Substitutions in a minibinder against an Hpt domain-containing protein

The target is an Hpt domain-containing protein from a Pseudobdellovibrionaceae bacterium, and the sequence used here may be just one domain of it. The starting design is a helical minibinder of 94 residues. All structures and binding changes described here are computational predictions, and none is an experimental observation.

Target sequence: MLTQVTTRHGTYEIDPPADLMEYIPEFLGNREKDLAALQAAIRKGDFPELFRLGHRIKGVCQPFGFEVLGKIAEDLESAAHREDRGICEAMIAEFGNVLVKVRKDFPFSEPEPATTLM

Starting design: SKEEFLELAEEFSDALDDIEDKFAENFPVSKSLKDILKELEEVKKELKEFRKYYLEQGVLDEEAIEIIEELEDNAEGLLADFDIYDRFLAKREQ

Predicted complex (target, then binder):
Amino acid sequence: MLTQVTTRHGTYEIDPPADLMEYIPEFLGNREKDLAALQAAIRKGDFPELFRLGHRIKGVCQPFGFEVLGKIAEDLESAAHREDRGICEAMIAEFGNVLVKVRKDFPFSEPEPATTLM
Amino acid sequence: SKEEFLELAEEFSDALDDIEDKFAENFPVSKSLKDILKELEEVKKELKEFRKYYLEQGVLDEEAIEIIEELEDNAEGLLADFDIYDRFLAKREQ
């Protein structure tokens, strides 16, 4: 399945390997948990935590066919290192926007994040 | 001491970073993923002992507890994604 998303970094194609598709909902569920963790960290101004989360997300996304999430995480990691709150906030928002866009093409295993609906 | 705690915490952070790099660089080698998972489980075990040791010493303030929890969450997050891909590789071999 081929999906395109456009970010401020450019247009990315999301094309996971066909035999990986049954695992994509669980992978994306983990990314929803990451979004919640990123939102919690930025609320606390916890730049070391933002750096660690960005680094981990960067390292895991490409093998699943989600290079765009990895790129956003790389920029987040760099911004967190500089303690640039504004860019961190922008990258977290972009991360969330990508997840919203991909919901149409990839069923998620997890419900919406509890922090958004509670 | 608090200084000693912070140095060890940094070593755990570096170990987790190294595991992440091995995953990203050696993918999709199934043998390498087994070794990577084994290393990650050992780091998780060591983190539990690290928390227990410093809790018993009375050294853990709010900042130290937060650092440990963040390291543990990082390790759990890696395991969650590595486990997905390990299951995928196992099925692909069938």

The binder meets a largely helical surface of the target with its first and third helices. From helix 1, Glu20 lies against the target's His55 and Arg56, hydrogen bonding to the histidine, and Phe23 covers the target's Val60 and Pro63. The binder's Phe27, in a loop, also reaches that proline.

Helix 3 begins among charged target residues. Its Glu66 and Glu70 form salt bridges with Lys44 and Arg52 respectively, while sitting near acidic side chains. Further along, the binder's Asn74 and Leu78 meet the target's Arg56, and Asp81 binds the target's Asn30 and Arg31. The binder's Ile84, Tyr85 and Phe88 then cover a mostly hydrophobic target patch that includes Leu20, Tyr23, Phe27, Pro63 and Phe64. Its Arg87, Lys91 and Arg92 pair with the target's Glu26, Glu22 and Asp19. Each step below is made on the working design, the best one so far, and is compared with it.

Step 1 is F27Y, and the predicted effect is positive. The binder's loop phenylalanine touched only the target's Pro63, whereas tyrosine also reaches Gln62 and Gly65. The hydroxyl extends the ring and gives it a polar tip, which may suit the edge of a hydrophobic patch. Polar contacts shift elsewhere too, with the binder's Asp73 gaining a salt bridge to the target's Arg52 and Glu66 losing its bridge to the target's Lys44. Tyr27 joins the working design.

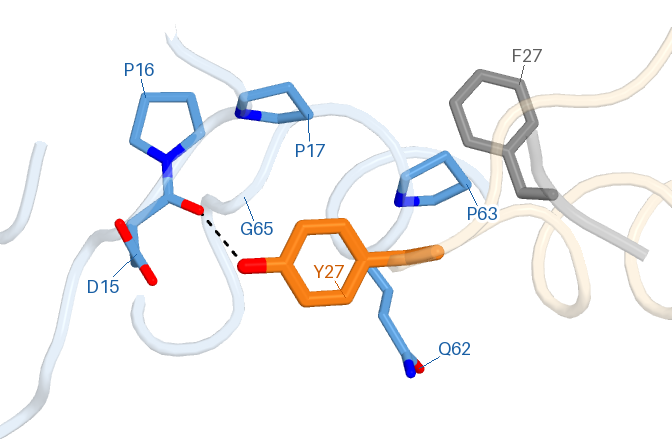
F27Y near the target's Gln62, Pro63 and Gly65, with the old binder laid onto the new pose, the old side chain gray, the new one orange and target residues blue. The close-ups each come from a single predicted structure, whose polar contacts are dashed; only those that persist from model to model count as bonds in the text.

Step 2, L78S, has a positive predicted effect. Leucine in helix 3 leaned against the target's Arg56, and serine hardly reaches it. A small polar residue may be an easier neighbor for the arginine, or may let the helices settle differently. In the new pose the binder's Ala24 meets the target's Gly59, Asp21 replaces Asp17 as a hydrogen bond partner of the target's His55, and the bridge from Glu66 returns while that from Asp73 goes. Ser78 is kept.

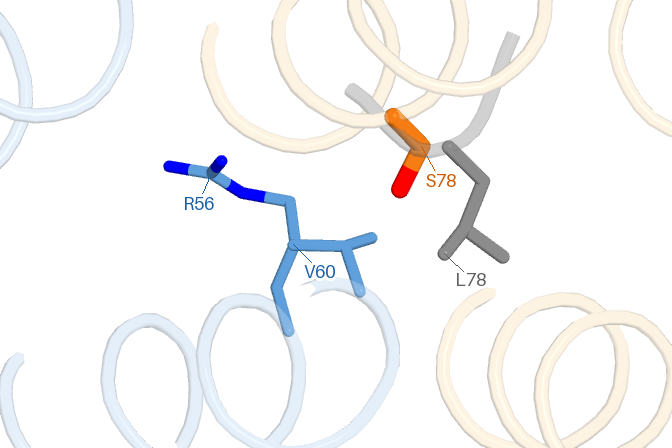
L78S beside the target's Arg56 and Val60.

In step 3, G77N leaves predicted binding essentially unchanged. Glycine in helix 3 only grazed the target's Arg56, while asparagine rests against it and hydrogen bonds to the target's Lys33. An exposed hydrogen bond often gains little over the bonds to water that it replaces, which may apply here. Gly77 stays.

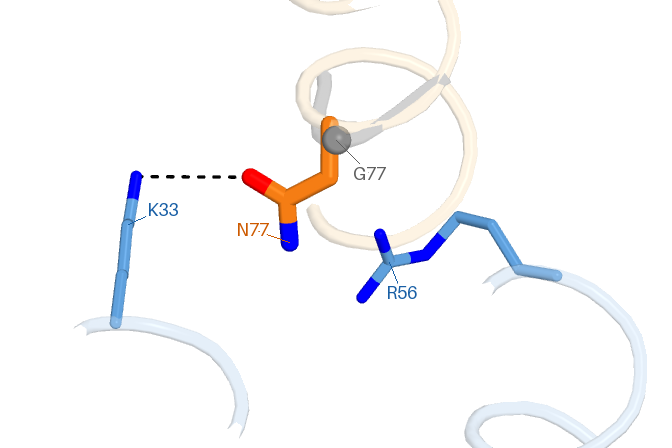
G77N with the target's Lys33 and Arg56.

Step 4 combines D17G, E70N and I84L, and together their predicted effect is positive. In helix 1, Gly17 gives up most of the aspartate's contact with the target's His55. In helix 3, Glu70 had salt bridges to the target's Lys44 and Arg52 but also lay near its acidic Asp46 and Glu49. Neutral Asn70 sheds both the attraction and the repulsion, and still touches Glu49. Leu84 covers the same target residues as isoleucine did, namely Tyr23, Glu26, Phe27 and Phe64.

Around these positions, the target's Arg52 gains a salt bridge with the binder's Glu20 and a backbone hydrogen bond with Ser13, and the target's Glu49 gains a hydrogen bond with Asn74. Relief of charge crowding is a plausible contributor, but the gain cannot be assigned to any one substitution. All three are carried forward.

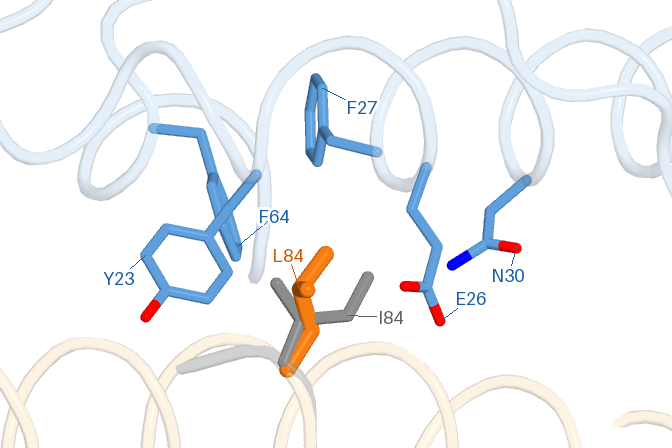
I84L among the target's Tyr23, Glu26, Phe27, Asn30 and Phe64.

For step 5, Y85R, the predicted effect is negative. The tyrosine in helix 3 lay across the target's Pro63 and Phe64, whereas arginine leaves the proline and only brushes Phe64. A flexible, charged chain is probably a poor replacement for a flat ring on this nonpolar surface. The working design keeps Tyr85.

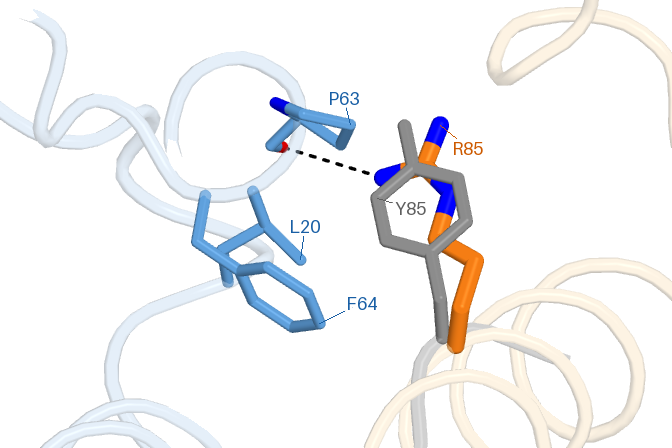
Y85R next to the target's Leu20, Pro63 and Phe64.

Step 6 makes F88Y, with a neutral predicted effect. Near the end of helix 3, tyrosine keeps the phenylalanine's contacts with the target's Asp19, Leu20 and Tyr23 and adds a hydrogen bond to Asp19. The shared ring seems to matter more than the hydroxyl. Phe88 remains.

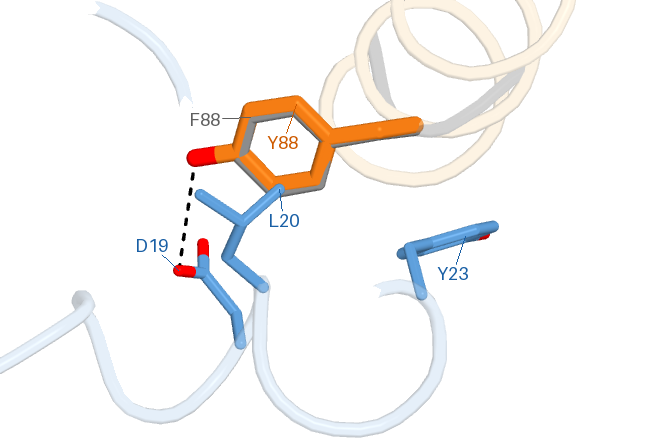
F88Y with the target's Asp19, Leu20 and Tyr23.

Step 7 brings E66D, N74Q and G77S into helix 3, and predicted binding stays about level. The shorter Asp66 still pairs with the target's Lys44 and still sits near Asp46. Gln74 keeps contact with the target's Arg52 but lacks the asparagine's hydrogen bonds to Glu49 and Arg56, while Ser77 makes fuller contact with Arg56 than glycine did. The links from the binder's Ser13 and Glu20 to Arg52 also lapse. Either these polar contacts are worth little or the changes offset one another. None is adopted.

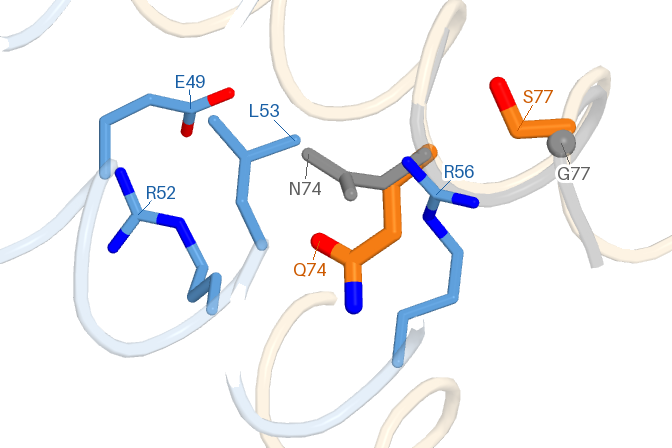
N74Q and G77S near the target's Glu49, Arg52, Leu53 and Arg56.

In step 8, E20W, G77T and F88K together have a strongly negative predicted effect. The binder's Glu20 paired with the target's Arg52 and lay against His55 and Arg56. Tryptophan has no charge to offer and lies over Arg56, Gly59 and Val60 instead, while the binder's Phe23 and Ala24 lose their contacts with Val60 and Gly59. Thr77 touches the target's Arg56, and Lys88 stays on the target's Leu20 and Tyr23 but has no ring and no longer meets Asp19. Crowding around helix 1 and poorer hydrophobic cover could both contribute. The set is discarded.

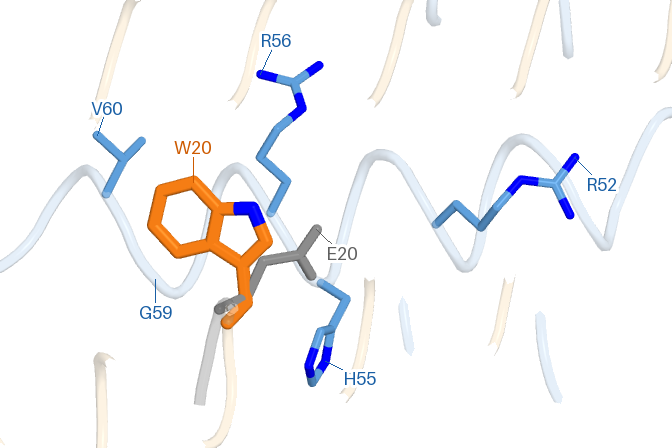
E20W with the target's Arg52, His55, Arg56, Gly59 and Val60.

Step 9 is E20K alone, and the predicted effect is strongly negative. Lysine still lies against the target's His55 and Arg56, but the salt bridge to Arg52 is gone, and the binder's Asn74 loses its contacts with the target's Glu49 and Arg52. A new bridge from the binder's Asp81 to Arg56 does not compensate. Since the Glu20 bridge also vanished in step 7 without a net penalty, the likelier problem is a positive charge placed beside the target's arginines. Glu20 is retained.

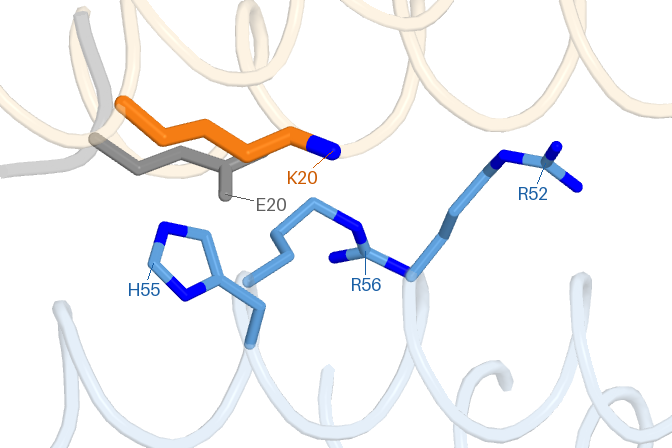
E20K beside the target's Arg52, His55 and Arg56.

With D21E, R87I and F88R in step 10, the predicted effect is negative by a wide margin. Glu21 touches the target's His55 without the aspartate's hydrogen bond. Ile87 trades the arginine's salt bridge to the target's Glu26 for contact with Tyr23. Arg88 gains a bridge to the target's Asp19 but leaves Tyr23, which the phenylalanine covered. The new contacts apparently fail to replace the old, although the shares of the loss cannot be separated. The working design stands.

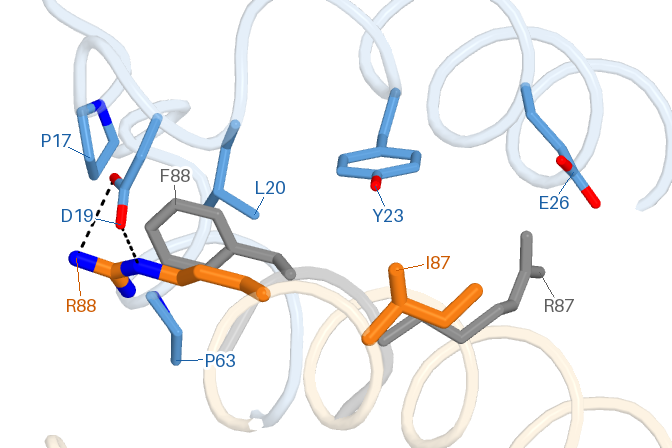
F88R and R87I near the target's Asp19, Leu20, Tyr23 and Glu26.

Step 11, S13A in helix 1, makes no appreciable difference to predicted binding. Alanine is only in marginal contact with the target's Arg52, and both the serine's backbone hydrogen bond and the Glu20 salt bridge to that arginine disappear. These links therefore look dispensable, and their loss in other steps is a weak explanation for a decline. Ser13 stays.

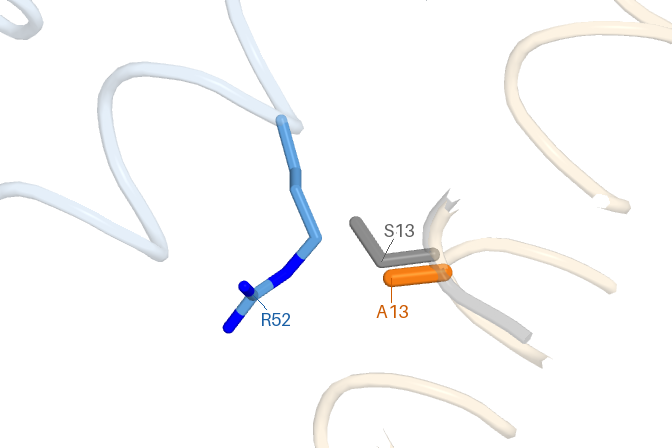
S13A next to the target's Arg52.

The predicted effect of step 12, F88P, is negative. Proline touches the same target residues as phenylalanine, Asp19, Leu20 and Tyr23, and the binder's Arg87 and Lys91 even gain contacts with Tyr23, so the local contacts alone do not explain the result. Proline offers less surface and lacks the backbone NH that a helix uses for hydrogen bonding, either of which could be responsible. Phe88 is kept.

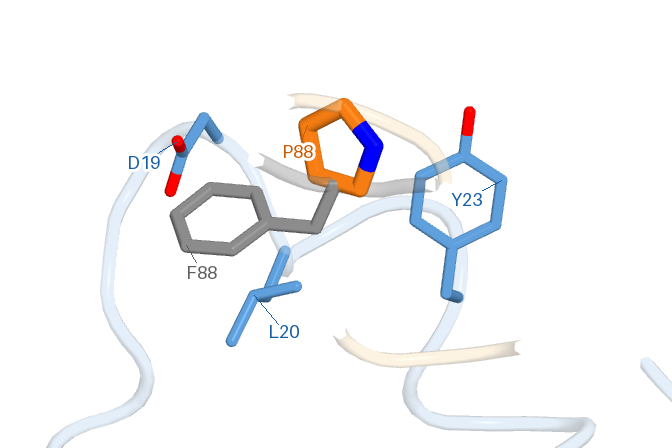
F88P with the target's Asp19, Leu20 and Tyr23.

Step 13 reverses a charge on the binder's helix 2 with K52E, and the predicted effect is neutral. Neither side chain makes lasting contact with the target, so the charge probably has little to act on. The substitution is not taken up.

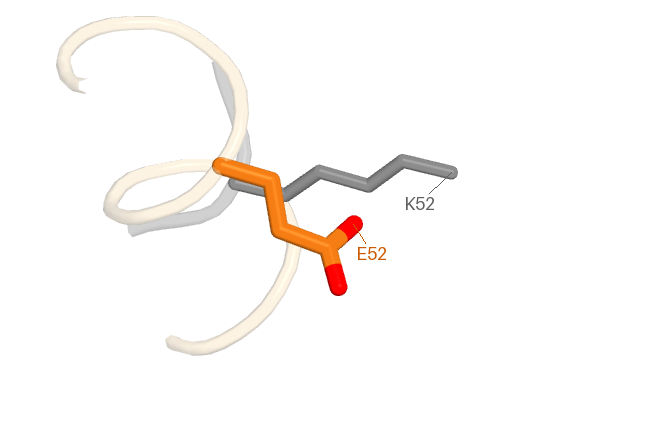
K52E on the binder, with no target residue near enough to draw.

Step 14 introduces F23L, N74W and F88W, for a large negative predicted effect. The binder's Leu23 no longer holds the target's Val60 and Pro63 as phenylalanine did. Trp74 touches the target's Arg52 but loses the hydrogen bonds to Glu49 and Arg56, and Trp88 keeps the target's Leu20 and Tyr23 but leaves Asp19. The binder's Asp81 gains a bridge to the target's Arg56 while also coming near its acidic Asp34. Lost cover at position 23 and added bulk on helix 3 are both possible causes. All three are dropped.

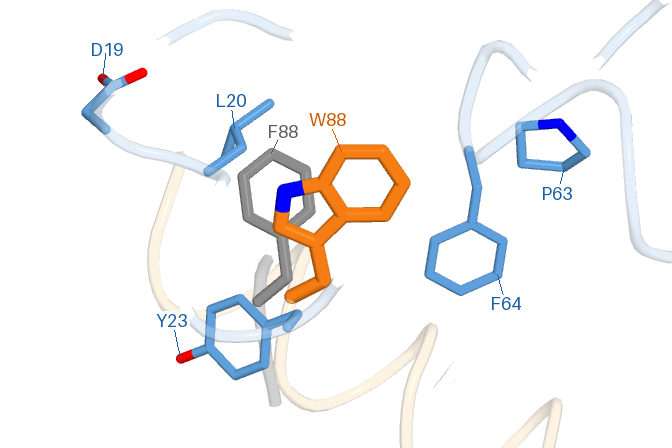
F88W near the target's Asp19, Leu20, Tyr23, Pro63 and Phe64.

In step 15, D21A, E66I and D81E give a sharply negative predicted effect. Ala21 loses the hydrogen bond to the target's His55, and the binder's Glu20 slips off that histidine too. Ile66 cannot form the glutamate's salt bridge with the target's Lys44 and scarcely touches it. Glu81 preserves the aspartate's contacts with the target's Asn30, Arg31 and Val60, though its extra length could still alter the fit. Any of these may contribute, and none is kept.

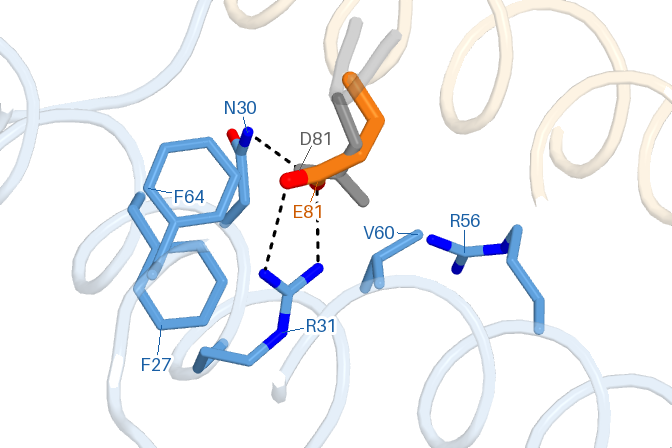
D81E among the target's Phe27, Asn30, Arg31, Arg56, Val60 and Phe64.

Step 16 combines F23W, N70D and F88Y, and the net predicted effect is negligible. The binder's Trp23 covers the target's Val60 and Pro63 as phenylalanine did, and Tyr88 again hydrogen bonds to the target's Asp19. Asp70 returns a negative charge to the vicinity of the target's Asp46 and Glu49 without an evident net cost, which cautions against crediting step 4 to charge relief alone. The working design is unchanged.

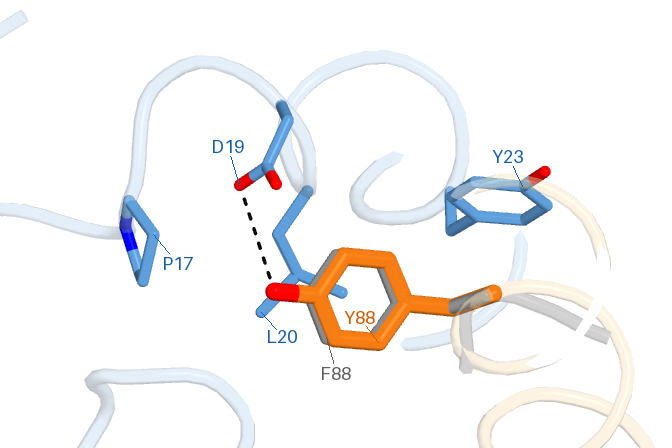
F88Y with the target's Pro17, Asp19, Leu20 and Tyr23.

Step 17 is E41K, and predicted binding holds steady. This helix 2 position stays clear of the target with either side chain, consistent with its indifference to charge. Glu41 remains.

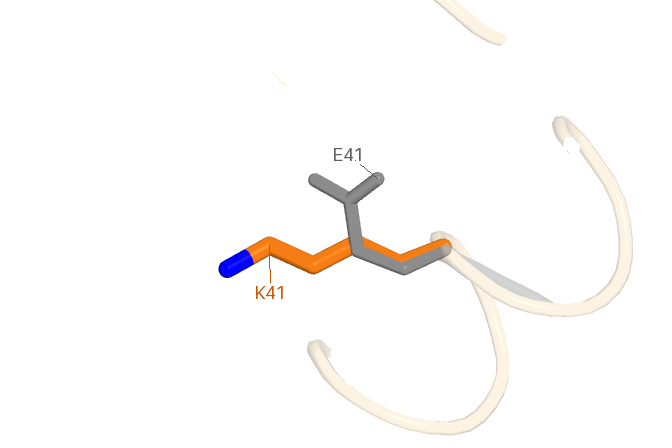
E41K on the binder, with no target residue within drawing range.

The best design overall is the one reached in step 4, carrying D17G, F27Y, E70N, L78S and I84L. Its predicted binding is far better than that of the starting design, and its interface is modelled with confidence.

Final design: SKEEFLELAEEFSDALGDIEDKFAENYPVSKSLKDILKELEEVKKELKEFRKYYLEQGVLDEEAIEIIENLEDNAEGSLADFDLYDRFLAKREQ

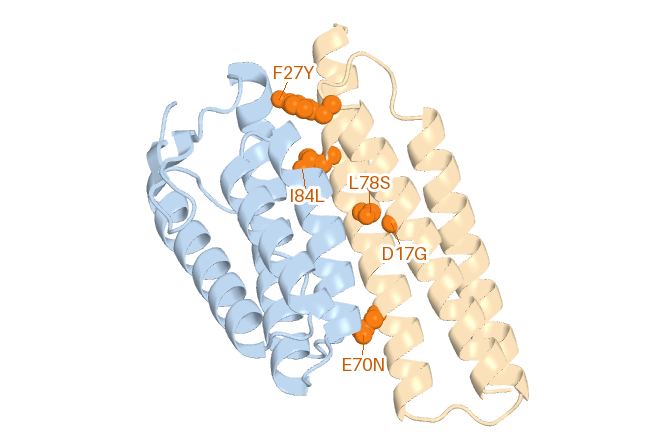
The whole final complex, with the target pale blue, the binder pale orange and the side chains that differ from the start as orange spheres.

The predictions favor a binder that covers the target's hydrophobic patch with rings. That means tyrosine at binder position 85 over Pro63 and Phe64, phenylalanine or tyrosine at 88 over Leu20 and Tyr23, and tyrosine at 27 against Gln62 and Pro63. Leu84 sits alongside, and position 23 keeps its contact with Val60 and Pro63 as phenylalanine or tryptophan. Arginine at 85 and proline at 88 are disfavored on their own, while leucine at 23 and lysine, arginine or tryptophan at 88 appear only in combinations predicted to bind much worse.

Near the target's Arg52, His55 and Arg56, the predictions favor glutamate over lysine at binder position 20 by a wide margin, and serine over leucine at 78. The best design also matches charges along helix 3, with acids at 66 and 81 facing the target's Lys44 and Arg31 and bases at 87, 91 and 92 facing its acidic residues, and it offers Asp21 to the target's His55. These pairings are not tested singly, so keeping them is the cautious choice. Extra hydrogen bonds from positions 77 and 88 bring no predicted gain, nor do charge reversals at 41 and 52 on helix 2.